The target is a lipocalin-like domain-containing protein from an Acidobacteriota bacterium.

Target sequence: MLAMSVVPSSVRAACTNHTGAGTWGFSTSGSIPAIGAVAATGIFTQDVSGKITGKQTRSLNGDIADETFTGTGTINPDCTGTATIQVFESGVLVRTTTLNVVYDDGGREARAVFTSLVLADGTSLPTIITFEARRVFPKKSD

Starting nanobody binder, numbered sequentially along the chain: QVQLVESGGGLVQVGGSLRLSCVVSGSVGLIYFMGWYRQAPGKRREMVADISLLGITDYAGSVKGRFTISRDNAKKTSYLQMNNVKPEDTGVYYCRLLSRRVYWGQGTQVTVSS

Predicted starting complex, target first:
Amino acid sequence: MLAMSVVPSSVRAACTNHTGAGTWGFSTSGSIPAIGAVAATGIFTQDVSGKITGKQTRSLNGDIADETFTGTGTINPDCTGTATIQVFESGVLVRTTTLNVVYDDGGREARAVFTSLVLADGTSLPTIITFEARRVFPKKSD
Amino acid sequence: QVQLVESGGGLVQVGGSLRLSCVVSGSVGLIYFMGWYRQAPGKRREMVADISLLGITDYAGSVKGRFTISRDNAKKTSYLQMNNVKPEDTGVYYCRLLSRRVYWGQGTQVTVSS
């Protein structure tokens, strides 16, 4: 009788906090129904602790602004995750967003949907915004 | 150098009508929301009405059906039409706008008398 045994749960995990570490280019698109259409493109870094920093150019109903952001991300073994991002214009906090993220293609790509957007005064806005990201420099070990 | 100038406040009889205006001057960028808040003596400032850039409105329950907010984006102006006013509508009414940051007007008094 041939028996194959594998340690199932830890061997089956595909993602760790290292999966998100690196430099990412991204775009966002969608809408904020109360305000208008949204598009953005930018670049960010995420470290192994999940710290995020970056910058973007965004169009909000045709209004163009350059923004910076900081945040934190968490990655689950099933390659899902969440992120919380604070966005700044000229050093002033203008909004905080949260995202649900999925990492795929061996951790080379990520996609997400915004799950909340809160303006600096605490106003929460519904959103229909997606996020797509790809590594600027593919990881050698992955 | 942003200014919010409220007008239209004053004395109004119970059941009457009053129209408030708020004109924005200066460079504020895109105005996401324009709104009206009020404060009666001894009470907290409360939201009355709010209107988004695309015209989505929100009202305090106490004013629904009686007050109407509107905005003219070309003139950077909001309006609060107050109909069928009640004594509890008495207070200082503040224009508020939300762009990159929050801006407040100086307030205009509304007094409802019988």

All structures and binding effects here are computed, not measured.

Q: Binder R101, in CDR3, only grazes target V92. Could you tell me whether R to I at position 101 improves predicted affinity?

A: Yes, predicted affinity improves, and this variant becomes the current lead. I101 also just brushes V92, so the contacts do not explain the gain.

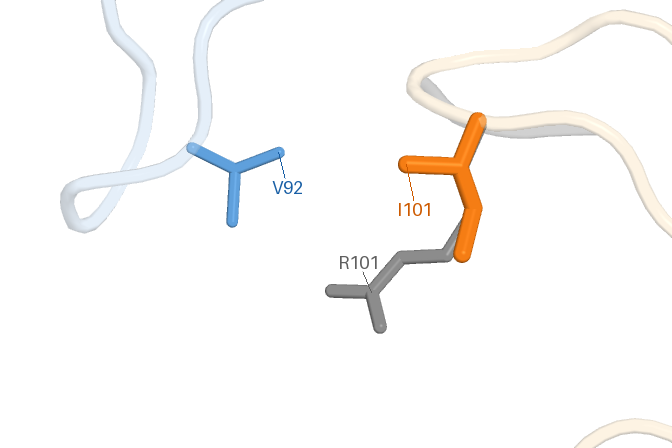
R to I at position 101 near target V92, with the old side chain gray, the new one orange and target residues blue. Only one of the repeated predictions is pictured each time, with dashes for its possible hydrogen bonds; the text counts only contacts that most of the models share.

Q: Binder Y32, in CDR1, rests on target I35 and L60, and binder L98, in CDR3, on target L119 and D121. Is predicted binding lower or higher after Y to E at position 32 and L to R at position 98?

A: Much lower. No reliable pose emerges. Both mutations put charge against largely hydrophobic surface, which is probably costly.

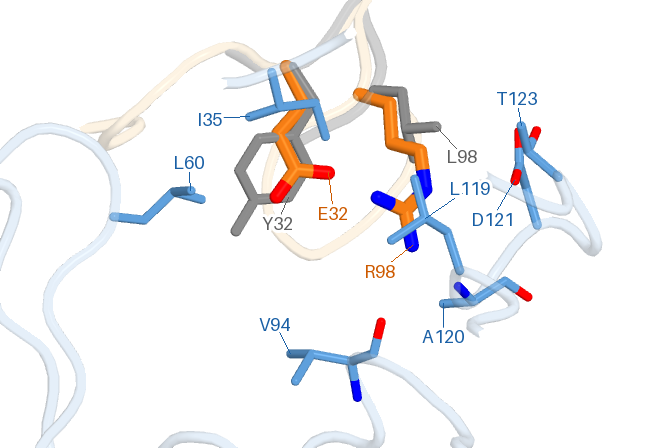
Y to E at position 32 and L to R at position 98, laid onto the earlier pose, with target I35, L60, L119 and D121.

Q: Binder L54, in CDR2, contacts target A34, I35 and G36, with a backbone hydrogen bond to A34. Binder R100, in CDR3, lies against target E89 and V94. Are L to A at position 54 and R to K at position 100 predicted to be favourable?

A: Yes, favourable, and both carry forward. A54 keeps the backbone bond, K100 adds a salt bridge to target E89, and binder Y32 reaches target L119. The bond needs no large side chain, though either mutation could supply the gain.

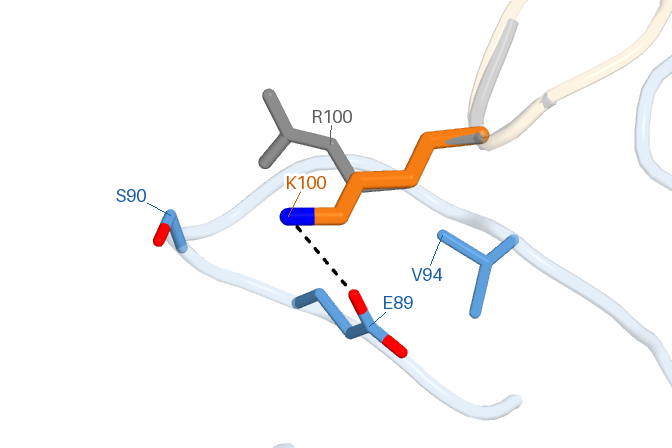
R to K at position 100, with target E89 and V94.

Q: Binder L30, in CDR1, touches target L60 and D63, and binder R96, in CDR3, forms a salt bridge with target D121. If I introduce L to I at position 30 and R to H at position 96, does predicted binding go down?

A: Yes, it drops. I30 keeps both neighbours, but H96 makes no lasting contact. The lost salt bridge is the likelier cause, histidine being shorter and mostly uncharged.

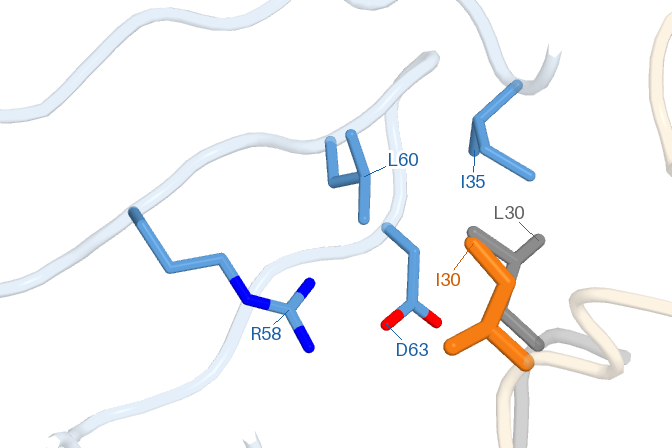
L to I at position 30, with target L60 and D63.

Q: Binder L30 meets target L60 and D63, and binder L98 meets target L119 and D121. Would L to Y at position 30 with L to I at position 98 improve predicted affinity?

A: No, it falls sharply. Y30 loses L60 and I98 loses D121. Other contacts rearrange, suggesting that leucine's shape matters at one or both sites.

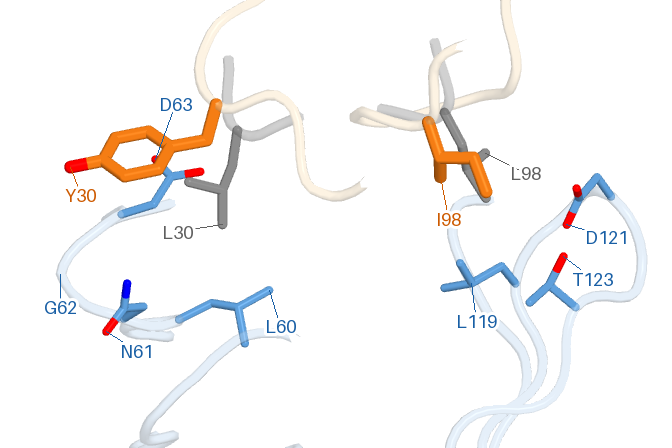
L to Y at position 30 and L to I at position 98, with target L60, D63, L119 and D121.

Q: Binder A54 bonds to the backbone of target A34, while binder L98 sits on target L119 and D121. Is predicted binding lower or higher after A to V at position 54 and L to Y at position 98?

A: Far lower. V54 loses the backbone bond, and Y98 retains only L119. Valine's branching beside the backbone may disturb the pairing, though tyrosine's bulk could also contribute.

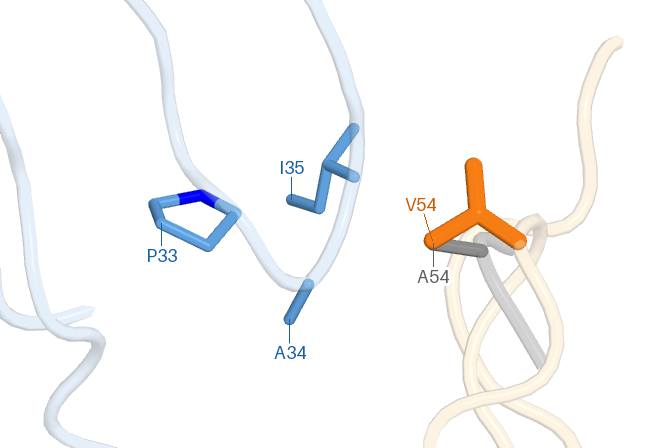
A to V at position 54, with target P33, A34 and I35.

Q: Binder L30 leans on target L60 and D63, and binder A54 on target A34. Sorry to bother you, but are L to F at position 30 and A to S at position 54 predicted to be favourable?

A: No, strongly unfavourable. F30 adds target I35, and S54 hydrogen-bonds to the backbone of target P33 and A34. Alanine's packing and backbone-to-backbone bond disappear, however, which may outweigh these additions.

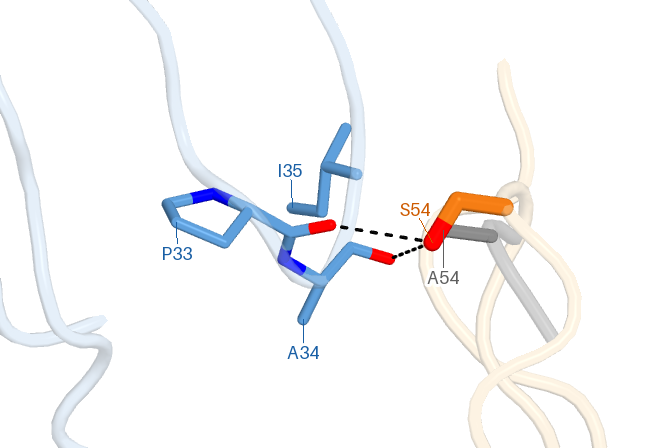
A to S at position 54, with target P33, A34 and I35.

Q: Binder L30 contacts target L60 and D63, while binder K100 pairs with target E89 and touches V94. If I introduce L to N at position 30 and K to R at position 100, does predicted binding go down?

A: Yes, it declines. N30 trades packing on L60 for hydrogen bonds to the backbone of target L60 and N61. R100 bridges to target D63 and E89 but nears the positive target R58. Lost hydrophobic contact or charge repulsion could be responsible.

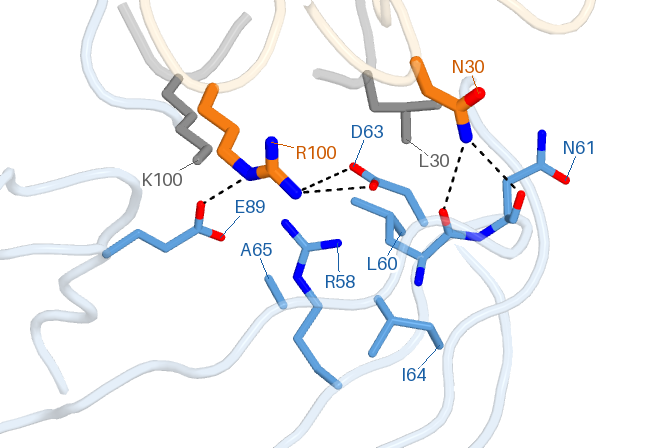
L to N at position 30 and K to R at position 100, with target R58, L60, N61, D63 and E89.

Q: In CDR2, binder L53 rests on target I35, and binder A54 bonds to target A34. Could you say whether L to G at position 53 with A to Y at position 54 improves predicted affinity?

A: No, it drops steeply, and no dependable pose is found. Glycine removes a hydrophobic side chain and may loosen the loop, while tyrosine may crowd it.

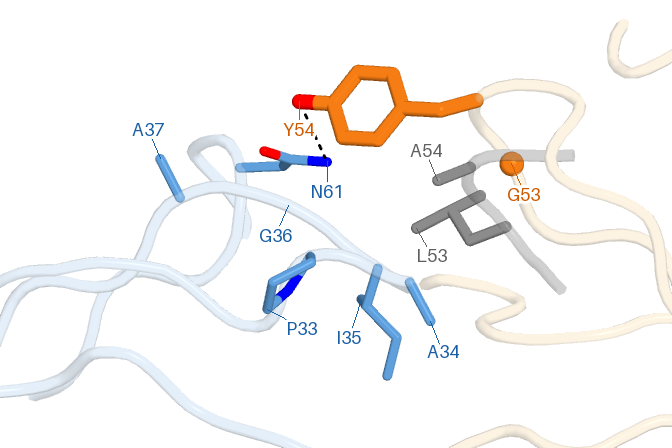
L to G at position 53 and A to Y at position 54, with target P33, A34 and I35.

Q: Binder Y32 touches target I35, L60 and L119, and binder K100 engages target E89 and V94. Is predicted binding lower or higher after Y to L at position 32 and K to R at position 100?

A: Higher, and this variant becomes the current lead. L32 keeps I35 and L119, while R100 holds the E89 salt bridge and V94 contact. Leucine may fit this hydrophobic patch more neatly, but neither mutation is tested alone.

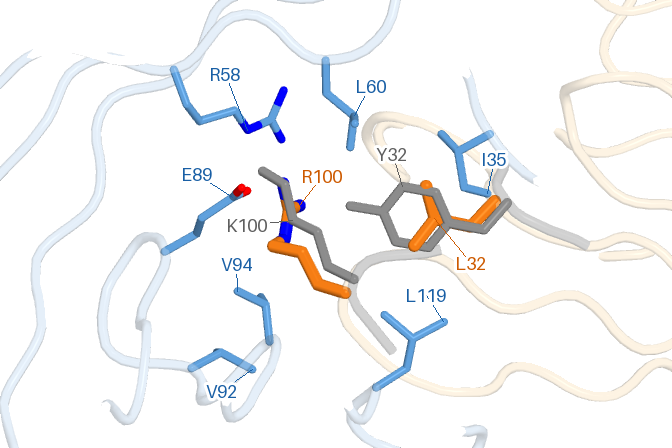
Y to L at position 32 and K to R at position 100, with target I35, E89, V94 and L119.

Q: Binder S52, in CDR2, hydrogen-bonds to the backbone of target A34, and binder L53 touches target I35. Are S to K at position 52 and L to F at position 53 predicted to be favourable?

A: No, markedly unfavourable. K52 still touches A34 but loses the hydrogen bond, and F53 moves to target N61. The larger side chains probably spoil the close fit against this target loop.

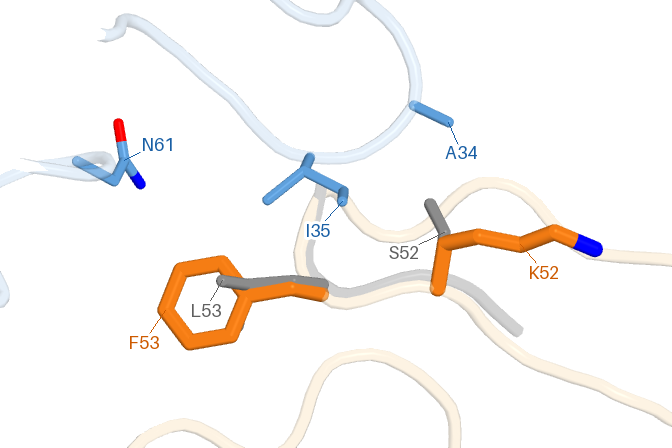
S to K at position 52 and L to F at position 53, with target A34, I35 and N61.

Q: Binder R96 forms a salt bridge with target D121. So if I introduce R to L at position 96, does predicted binding go down?

A: Yes, it drops heavily. L96 finds no stable partner. Together with the histidine variant, this single mutation suggests that D121 needs a long, positively charged side chain opposite it.

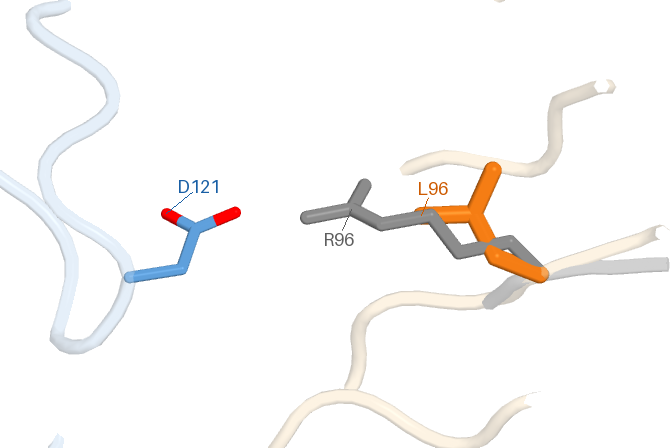
R to L at position 96, with target D121.

Q: Binder F33, in CDR1, lies against target L119 and L125. I'd be obliged to know whether F to K at position 33 improves predicted affinity.

A: No, it falls a long way. The binder adopts a different pose, with K33 forming a salt bridge to target D63. That pairing apparently cannot replace a ring nestled against two leucines.

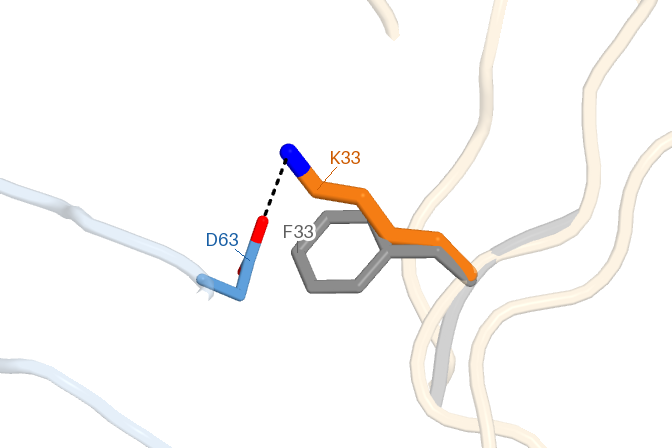
F to K at position 33, with the old binder laid onto the new pose and target D63 drawn.

Q: Binder S52 hydrogen-bonds to target A34, and binder I56, also in CDR2, skims target P33 and A34. Is predicted binding lower or higher after S to H at position 52 and I to L at position 56?

A: Much lower, with no trustworthy pose. Losing serine's small hydroxyl side chain is the likelier cause, since position 56 makes so little contact.

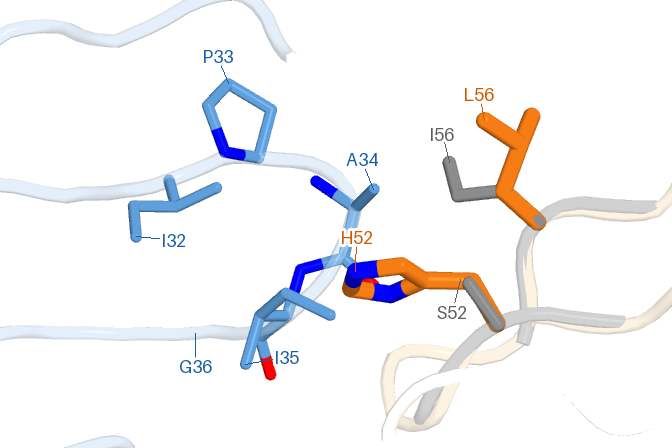
S to H at position 52 and I to L at position 56, laid onto the earlier pose, with target P33 and A34.

Q: Binder F33 contacts target L119 and L125, and binder I101 grazes target V92. Are F to W at position 33 and I to V at position 101 predicted to be favourable?

A: No, very unfavourable. W33 keeps L125 but exchanges L119 for target A34, while V101 still grazes V92. The larger ring may fit poorly, though position 101 has mattered before with little contact.

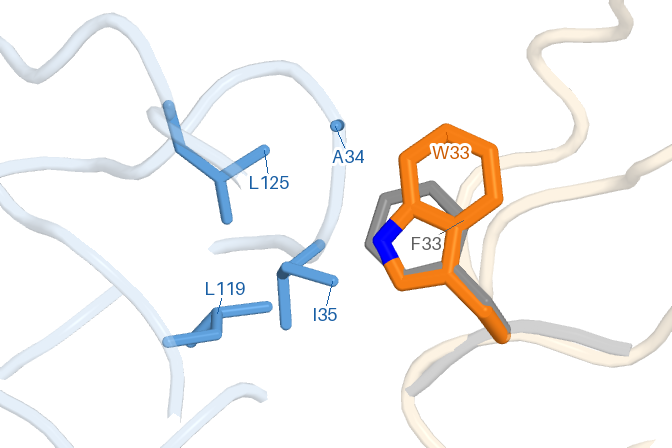
F to W at position 33, with target A34, L119 and L125.

Q: Binder L98 sits against target L119 and D121. If I introduce L to Q at position 98, does predicted binding go down?

A: Yes, it drops. Q98 keeps L119 but loses D121, as isoleucine and tyrosine do. Leucine's shape and nonpolar surface seem to suit this spot.

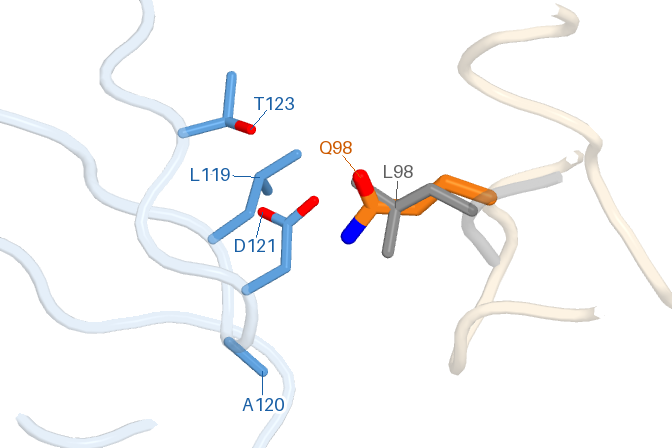
L to Q at position 98, with target L119 and D121.

The best design overall carries Y to L at position 32, L to A at position 54 and R to I at position 101, with position 100 back to arginine. It is predicted to bind far better than the start, with a confidently modelled interface.

Final sequence: QVQLVESGGGLVQVGGSLRLSCVVSGSVGLILFMGWYRQAPGKRREMVADISLAGITDYAGSVKGRFTISRDNAKKTSYLQMNNVKPEDTGVYYCRLLSRIVYWGQGTQVTVSS

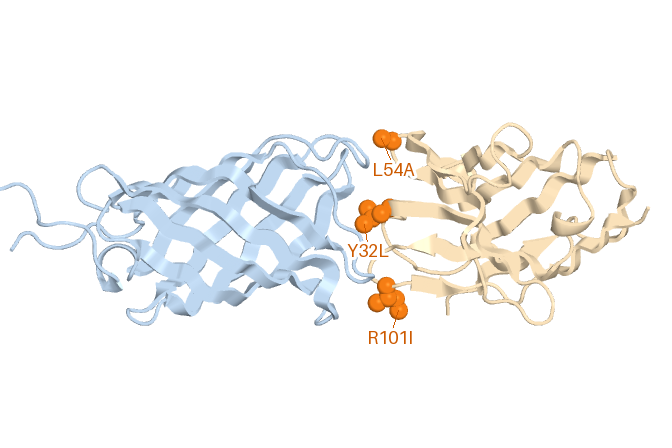
The final complex, with the target pale blue, the binder pale orange and side chains that differ from the start as orange spheres.

For this target, the predictions favour moderately sized hydrophobic side chains on the binder: L30 against target L60, L32 and L53 against target I35, and L32, F33 and L98 around target L119. Small binder residues S52 and A54 supply hydrogen bonds to the backbone of target A34. Binder R96 pairs with target D121, and arginine or lysine at binder position 100 pairs with target E89. At binder position 101, isoleucine is preferred to arginine despite little contact.

The predictions argue against removing R96, putting charged or polar groups on the hydrophobic patch, and enlarging the side chains at binder positions 52 to 54, although that last evidence comes from paired mutations. A new hydrogen bond or salt bridge does not reliably make up for lost packing.